A phenylalanine projecting from a helix is the most distinctive residue at this site on a thioredoxin domain-containing protein from Pyrodictiaceae. Around it lie charged and small helical residues, a short strand and neighboring loops.

The target sequence is: MPFKPSTIQEFENMLKKKRVVLALYYREGERHSTYIRELAESLKLNIEPSIPILLVDVSRLEEVRDKYGVTSVPRLQLFLDGNVVWEQLGVLGTISADKEAIRFGIRESLRKQGYTLKDLGIRVYF

The starting design, a 63-residue minibinder with three helices, is: MSEEERRERDRLLKEAKELGLDADEFARKAFKKIEKQGITSQEGIFEALIAALEAFIKKKRAQ

Nothing here was tested at the bench, so all structures and effects on binding are a model's predictions.

At the outset, the binder's first helix reaches target Leu89 and Leu92, its second runs along the helix bearing that phenylalanine, Phe104, and its third meets Glu87 and Phe104. Each step makes replacements in the binder and is compared with the working design, the best so far.

The first step combines M1Y and F31W. Met1 rests on target Leu89, and Phe31 on target Glu100, Ala101 and Phe104. Predicted binding is far weaker, and the pair is dropped. The model finds no reliable placement for the binder. Tryptophan may be too bulky against the target helix, but neither replacement is tested alone.

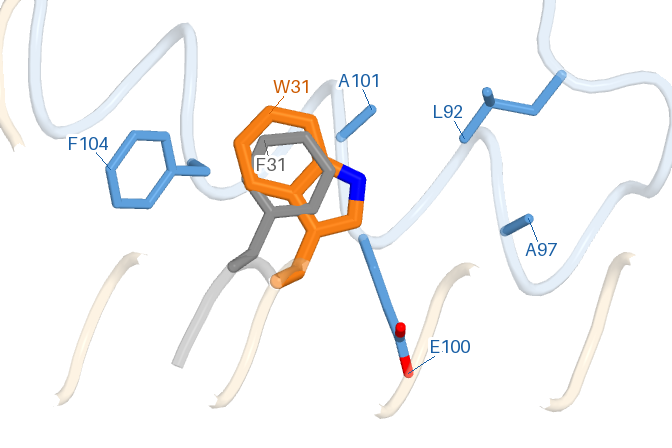
F31W is shown with target Leu92, Ala97, Glu100, Ala101 and Phe104, with the old side chain gray, the new one orange and the target blue. Throughout, dashed lines are the polar contacts of just the one model drawn; the discussion ignores those that don't recur across predictions.

L21V shortens a binder loop residue that has no lasting contact with the target. The calculation strongly favors it, and it enters the working design. Val21 makes no steady contact either, but the binder shifts: its first helix leaves target Leu89, Arg9 settles on Leu92, and Leu13 on Gly93 and Thr94. The smaller, branched side chain probably acts indirectly, by changing how the helices sit.

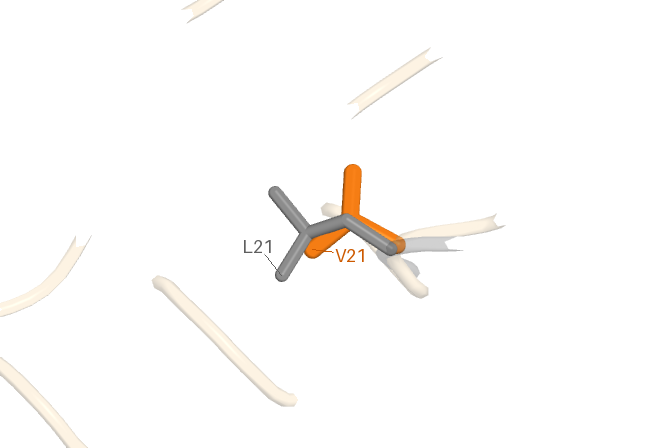
L21V is shown with the old binder laid onto the new pose and no target residue near enough to draw.

Next come A23D and E43V. Ala23 only grazes target Ser96, and Glu43 has no regular partner. The pair is predicted to be beneficial, and both are kept. Val43 stays clear of the target, while Asp23 packs and hydrogen-bonds with target Thr94 and Ser96, including the Ser96 backbone. Aspartate suits the hydroxyls and backbone amides near a helix's start, though this step cannot apportion the credit.

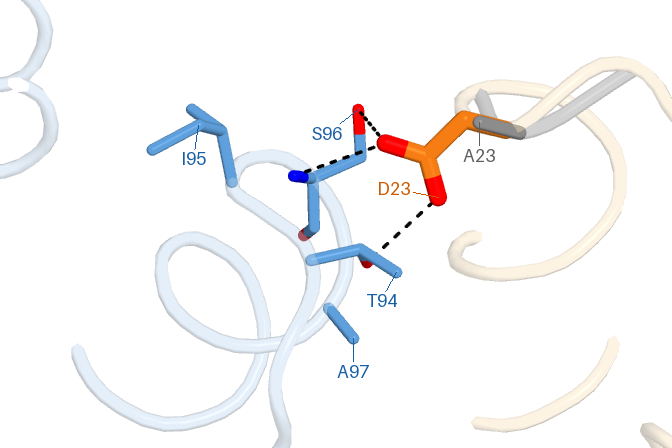
A23D is shown with target Thr94, Ile95, Ser96 and Ala97.

D23G then removes the side chain that bonds to target Thr94 and Ser96. This is predicted to be severely damaging, so Asp23 stays. Gly23 scarcely reaches Ser96. The lost polar contacts are a likely cause, and glycine may also loosen the binder's helix.

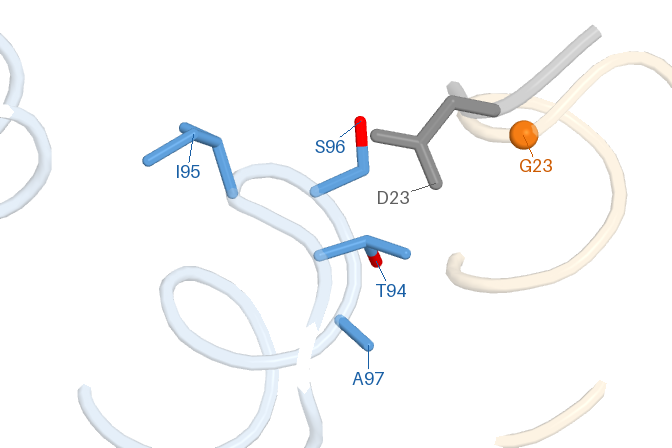
D23G is shown with target Thr94, Ile95, Ser96 and Ala97.

L49F enlarges a third-helix residue that leans on target Leu92. It is predicted to improve binding and is carried forward. Phe49 spans target Leu92 and Ala97, plausibly filling a nonpolar space that leucine leaves partly empty. Elsewhere, binder Arg9 gains a hydrogen bond to target His32 and binder Asp10 a salt bridge to target Arg31, while binder Leu13 leaves Thr94.

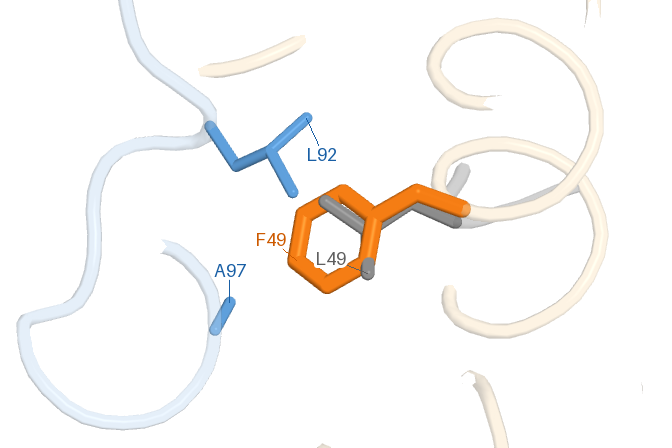
L49F is shown with target Leu92 and Ala97.

The following step pairs R9T with D24K. Arg9 hydrogen-bonds to target His32 and the Val91 backbone and lies against Leu92, while Asp24 hydrogen-bonds to target Ser96. The pair is predicted to be neutral and is not adopted. Both new side chains merely brush the target. Binder Arg6 now bonds to the Val91 and Leu92 backbone, and binder Glu3 pairs with target Arg31, which may compensate.

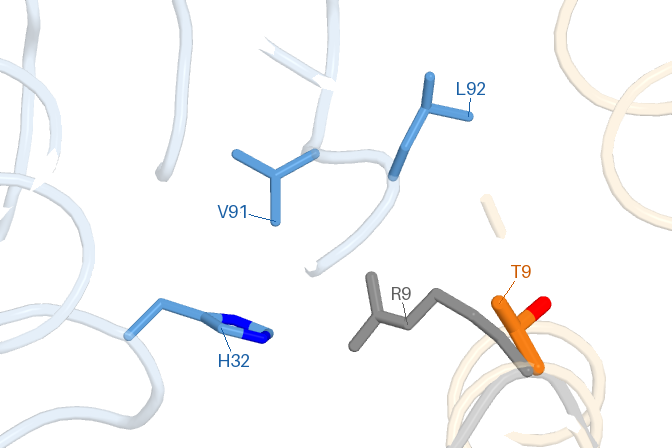
R9T is shown with target His32, Val91 and Leu92.

R6E reverses the charge of a residue lying against target His32. The calculation neither favors nor disfavors it, and Arg6 remains. Glu6 only skims target Arg31 and His32, suggesting that the original contact contributes little.

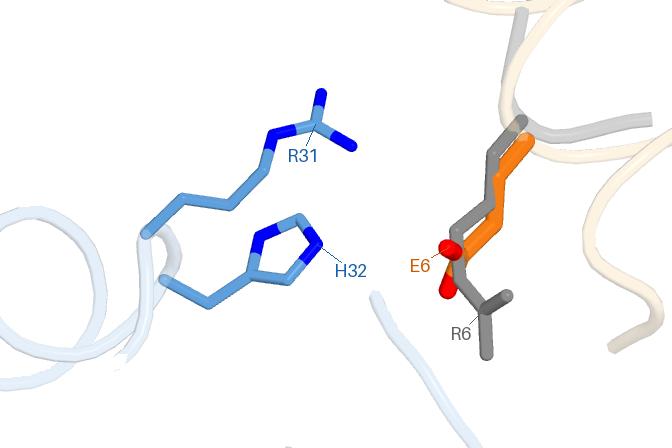
R6E is shown with target Arg31 and His32.

R9M comes with R28K. Arg9 engages target His32, Val91 and Leu92, whereas Arg28 hardly reaches target Glu100. Predicted binding is about the same, and the working design stands. Lys28 is equally peripheral. Met9 keeps the Leu92 packing without the hydrogen bonds, and binder Arg6 and Glu3 again pick up contacts, so this edge seems able to rearrange.

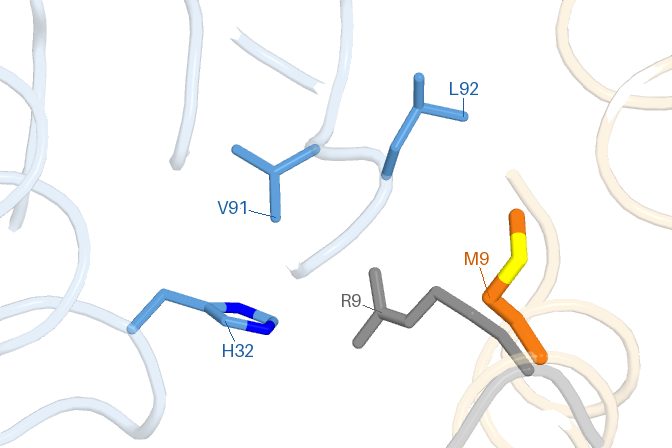
R9M is shown with target His32, Val91 and Leu92.

Q42H replaces a glutamine that hydrogen-bonds to the backbone of target Glu87 and Leu89 and packs against Gln88 and Leu89. It is predicted to be tolerated, without a gain, and is set aside. His42 retains only the packing, so covering the strand may matter more than bonding to it.

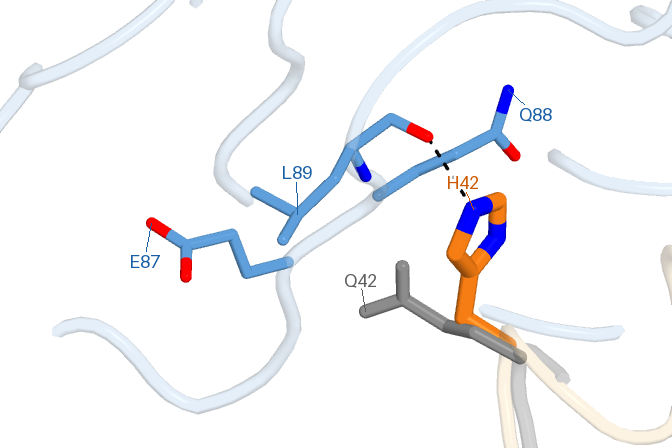
Q42H is shown with target Glu87, Gln88 and Leu89.

A27E and E35L are tried together. Ala27 sits against target Ser96 and Ala97. Glu35 forms a salt bridge with target Arg103 and packs on Phe104, but lies near the like-charged Glu100. The calculation heavily disfavors the pair, which is discarded. No dependable complex emerges. A long, charged side chain may not fit alanine's close quarters, although Leu35 could share the blame.

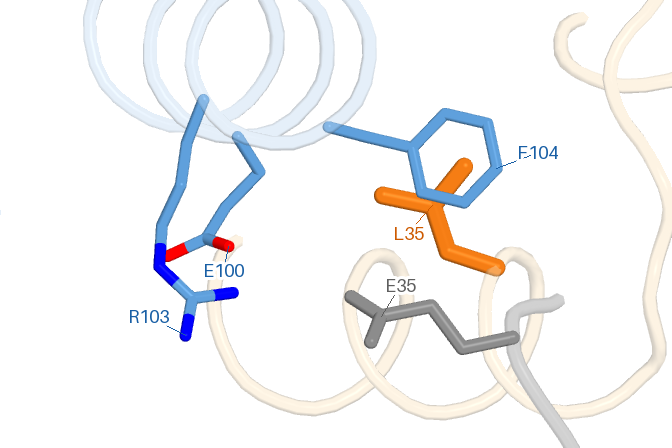
E35L is shown with target Glu100, Arg103 and Phe104.

F49A removes the ring that covers target Leu92 and Ala97. It is predicted to be highly deleterious, and Phe49 is retained. Ala49 barely reaches Leu92, presumably leaving a cavity. Binder Asp23, whose hydrogen bonds to target Thr94 and Ser96 had lapsed in the working design, regains them, but that does not offset the loss.

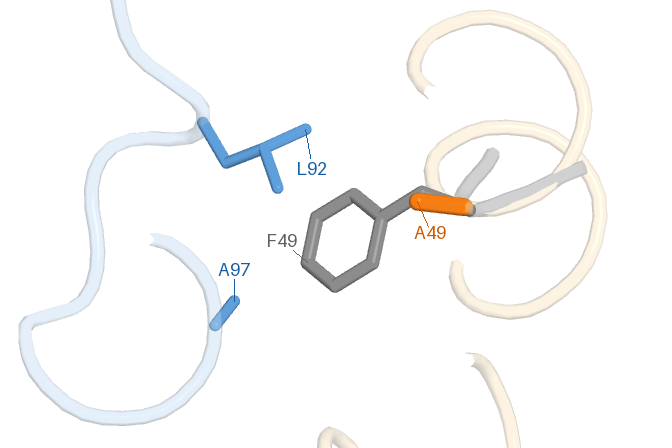
F49A is shown with target Leu92 and Ala97.

R9E and F49Y alter both Arg9, with its bonds to target His32 and Val91, and the ring on target Leu92 and Ala97. Together they are predicted to impair binding, and neither is kept. Glu9 retains only its packing on Leu92. Tyr49 keeps the same partners, and binder Phe46 gains contact with target Gln88, Gly90 and Val91. A hydroxyl in nonpolar surroundings could be costly, as could the charge reversal, and this step cannot separate them.

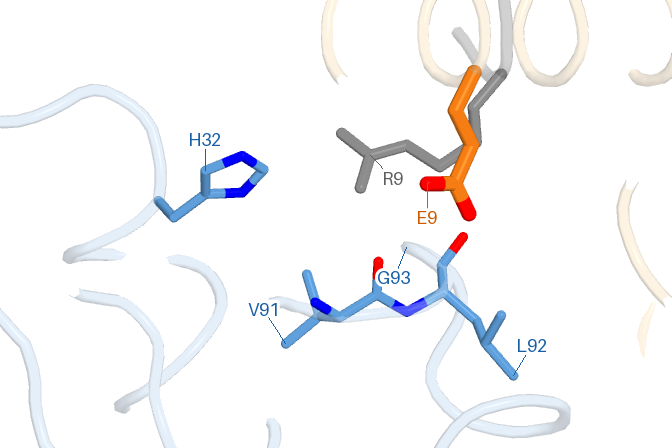
R9E is shown with target His32, Val91, Leu92 and Gly93.

R9L changes that arginine alone, again at its contact with target His32, Val91 and Leu92. The predicted effect is neutral, so Arg9 stays. Leu9 packs on Leu92, while binder Arg6 takes over the bond to the Val91 backbone and Glu3 pairs with target Arg31. Arginine's own hydrogen bonds appear dispensable.

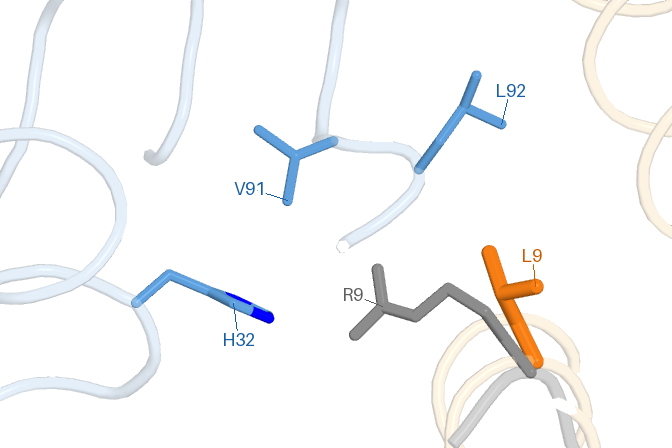
R9L is shown with target His32, Val91 and Leu92.

D23N is combined with E35I. In the working design Asp23 rests on target Thr94, and Glu35 lies among target Glu100, Arg103 and Phe104. Predicted binding is much weaker, and both are rejected. Asn23 has no steady contact, and Ile35 keeps the Phe104 packing without the salt bridge. Given the glycine result, losing Asp23 is a plausible cause, but it is not isolated here.

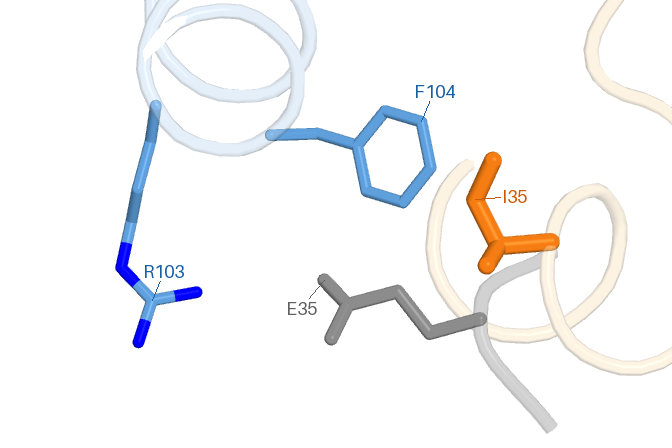
E35I is shown with target Arg103 and Phe104.

F31L shrinks the binder ring that now lies across target Leu92, Glu100 and Ala101. The calculation disfavors it, and Phe31 is kept. Leu31 still meets Glu100 and Ala101 but misses Leu92, and binder Glu35 loses its bridge to target Arg103. The ring's reach probably helps it cover the loop and helix together.

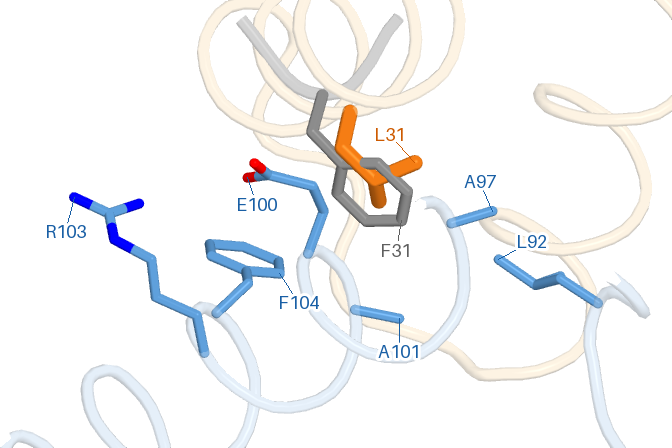
F31L is shown with target Leu92, Ala97, Glu100, Ala101, Arg103 and Phe104.

D10N and E35S neutralize the binder acids that pair with target Arg31 and Arg103, respectively. The pair is predicted to be tolerated but offers no advantage and is left out. Neither new residue holds a contact, so these salt bridges seem to add little, perhaps because Glu35 also suffers repulsion from target Glu100. This casts further suspicion on the earlier partners A27E and D23N, although leucine and isoleucine at position 35 need not behave like serine.

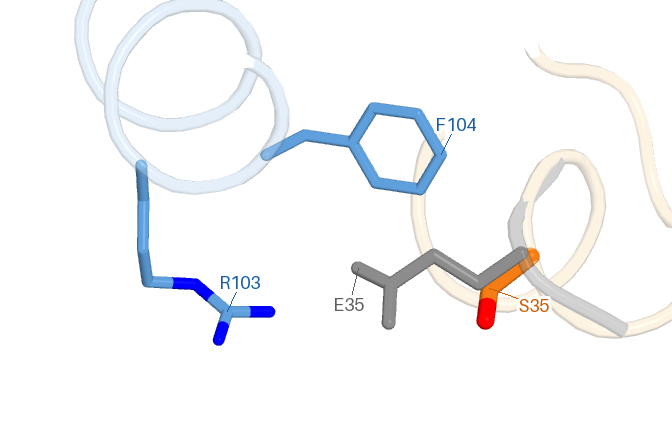
E35S is shown with target Arg103 and Phe104.

D24E lengthens the acid that hydrogen-bonds to target Ser96. Predicted binding is essentially unchanged, and Asp24 remains. Glu24 only grazes Ser96, and binder Asp10 loses its bridge to target Arg31. As the lysine variant also suggested, the Ser96 bond looks optional.

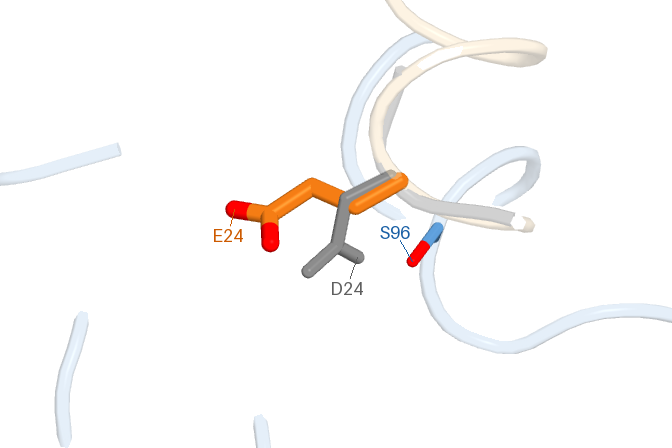
D24E is shown with target Ser96.

D10L puts a nonpolar side chain in place of the acid paired with target Arg31. It is predicted to be neutral and is not taken up. Leu10 has no lasting partner, but binder Glu3 pairs with Arg31 instead, and binder Arg9 trades target His32 for the Leu92 backbone. Neighbors again seem to make up the difference.

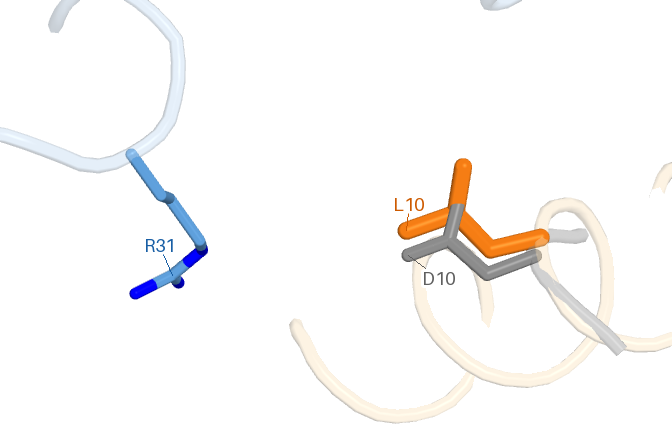
D10L is shown with target Arg31.

The best design overall carries L21V, A23D, E43V and L49F. Its predicted binding is far stronger than that of the starting design, and the model is confident of its interface.

Its sequence is: MSEEERRERDRLLKEAKELGVDDDEFARKAFKKIEKQGITSQVGIFEAFIAALEAFIKKKRAQ

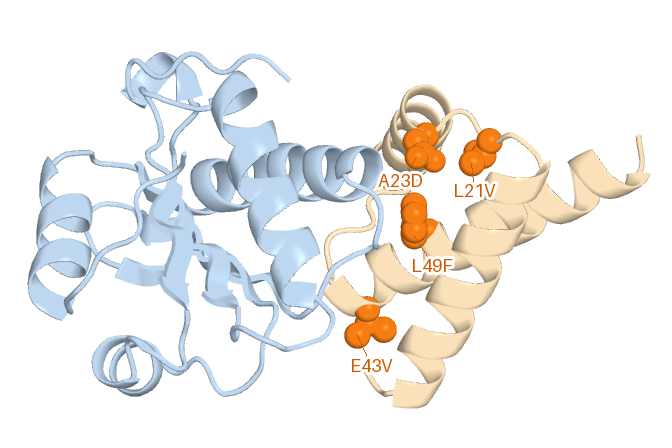
The whole final complex is shown with the target pale blue, the binder pale orange and the side chains that differ from the start as orange spheres.

For this target, the predictions favor a nonpolar center, with binder Phe31 and Phe49 covering target Leu92, Ala97 and Ala101. They also favor aspartate at binder position 23, beside target Thr94, and valine at loop position 21, which appears to set the pose without contacting the target. Binder Ile45 packs on target Phe104 and Val43 is carried along, but neither is tested alone. Binder positions 6, 9, 10, 24 and 42 accept other side chains, and the salt bridges at the rim appear expendable.

The calculations argue against shrinking either phenylalanine or putting glycine at position 23. More tentatively, because each came with a second replacement, they caution against tryptophan at 31, tyrosine at 49, asparagine at 23 and glutamate in place of the small, closely packed Ala27.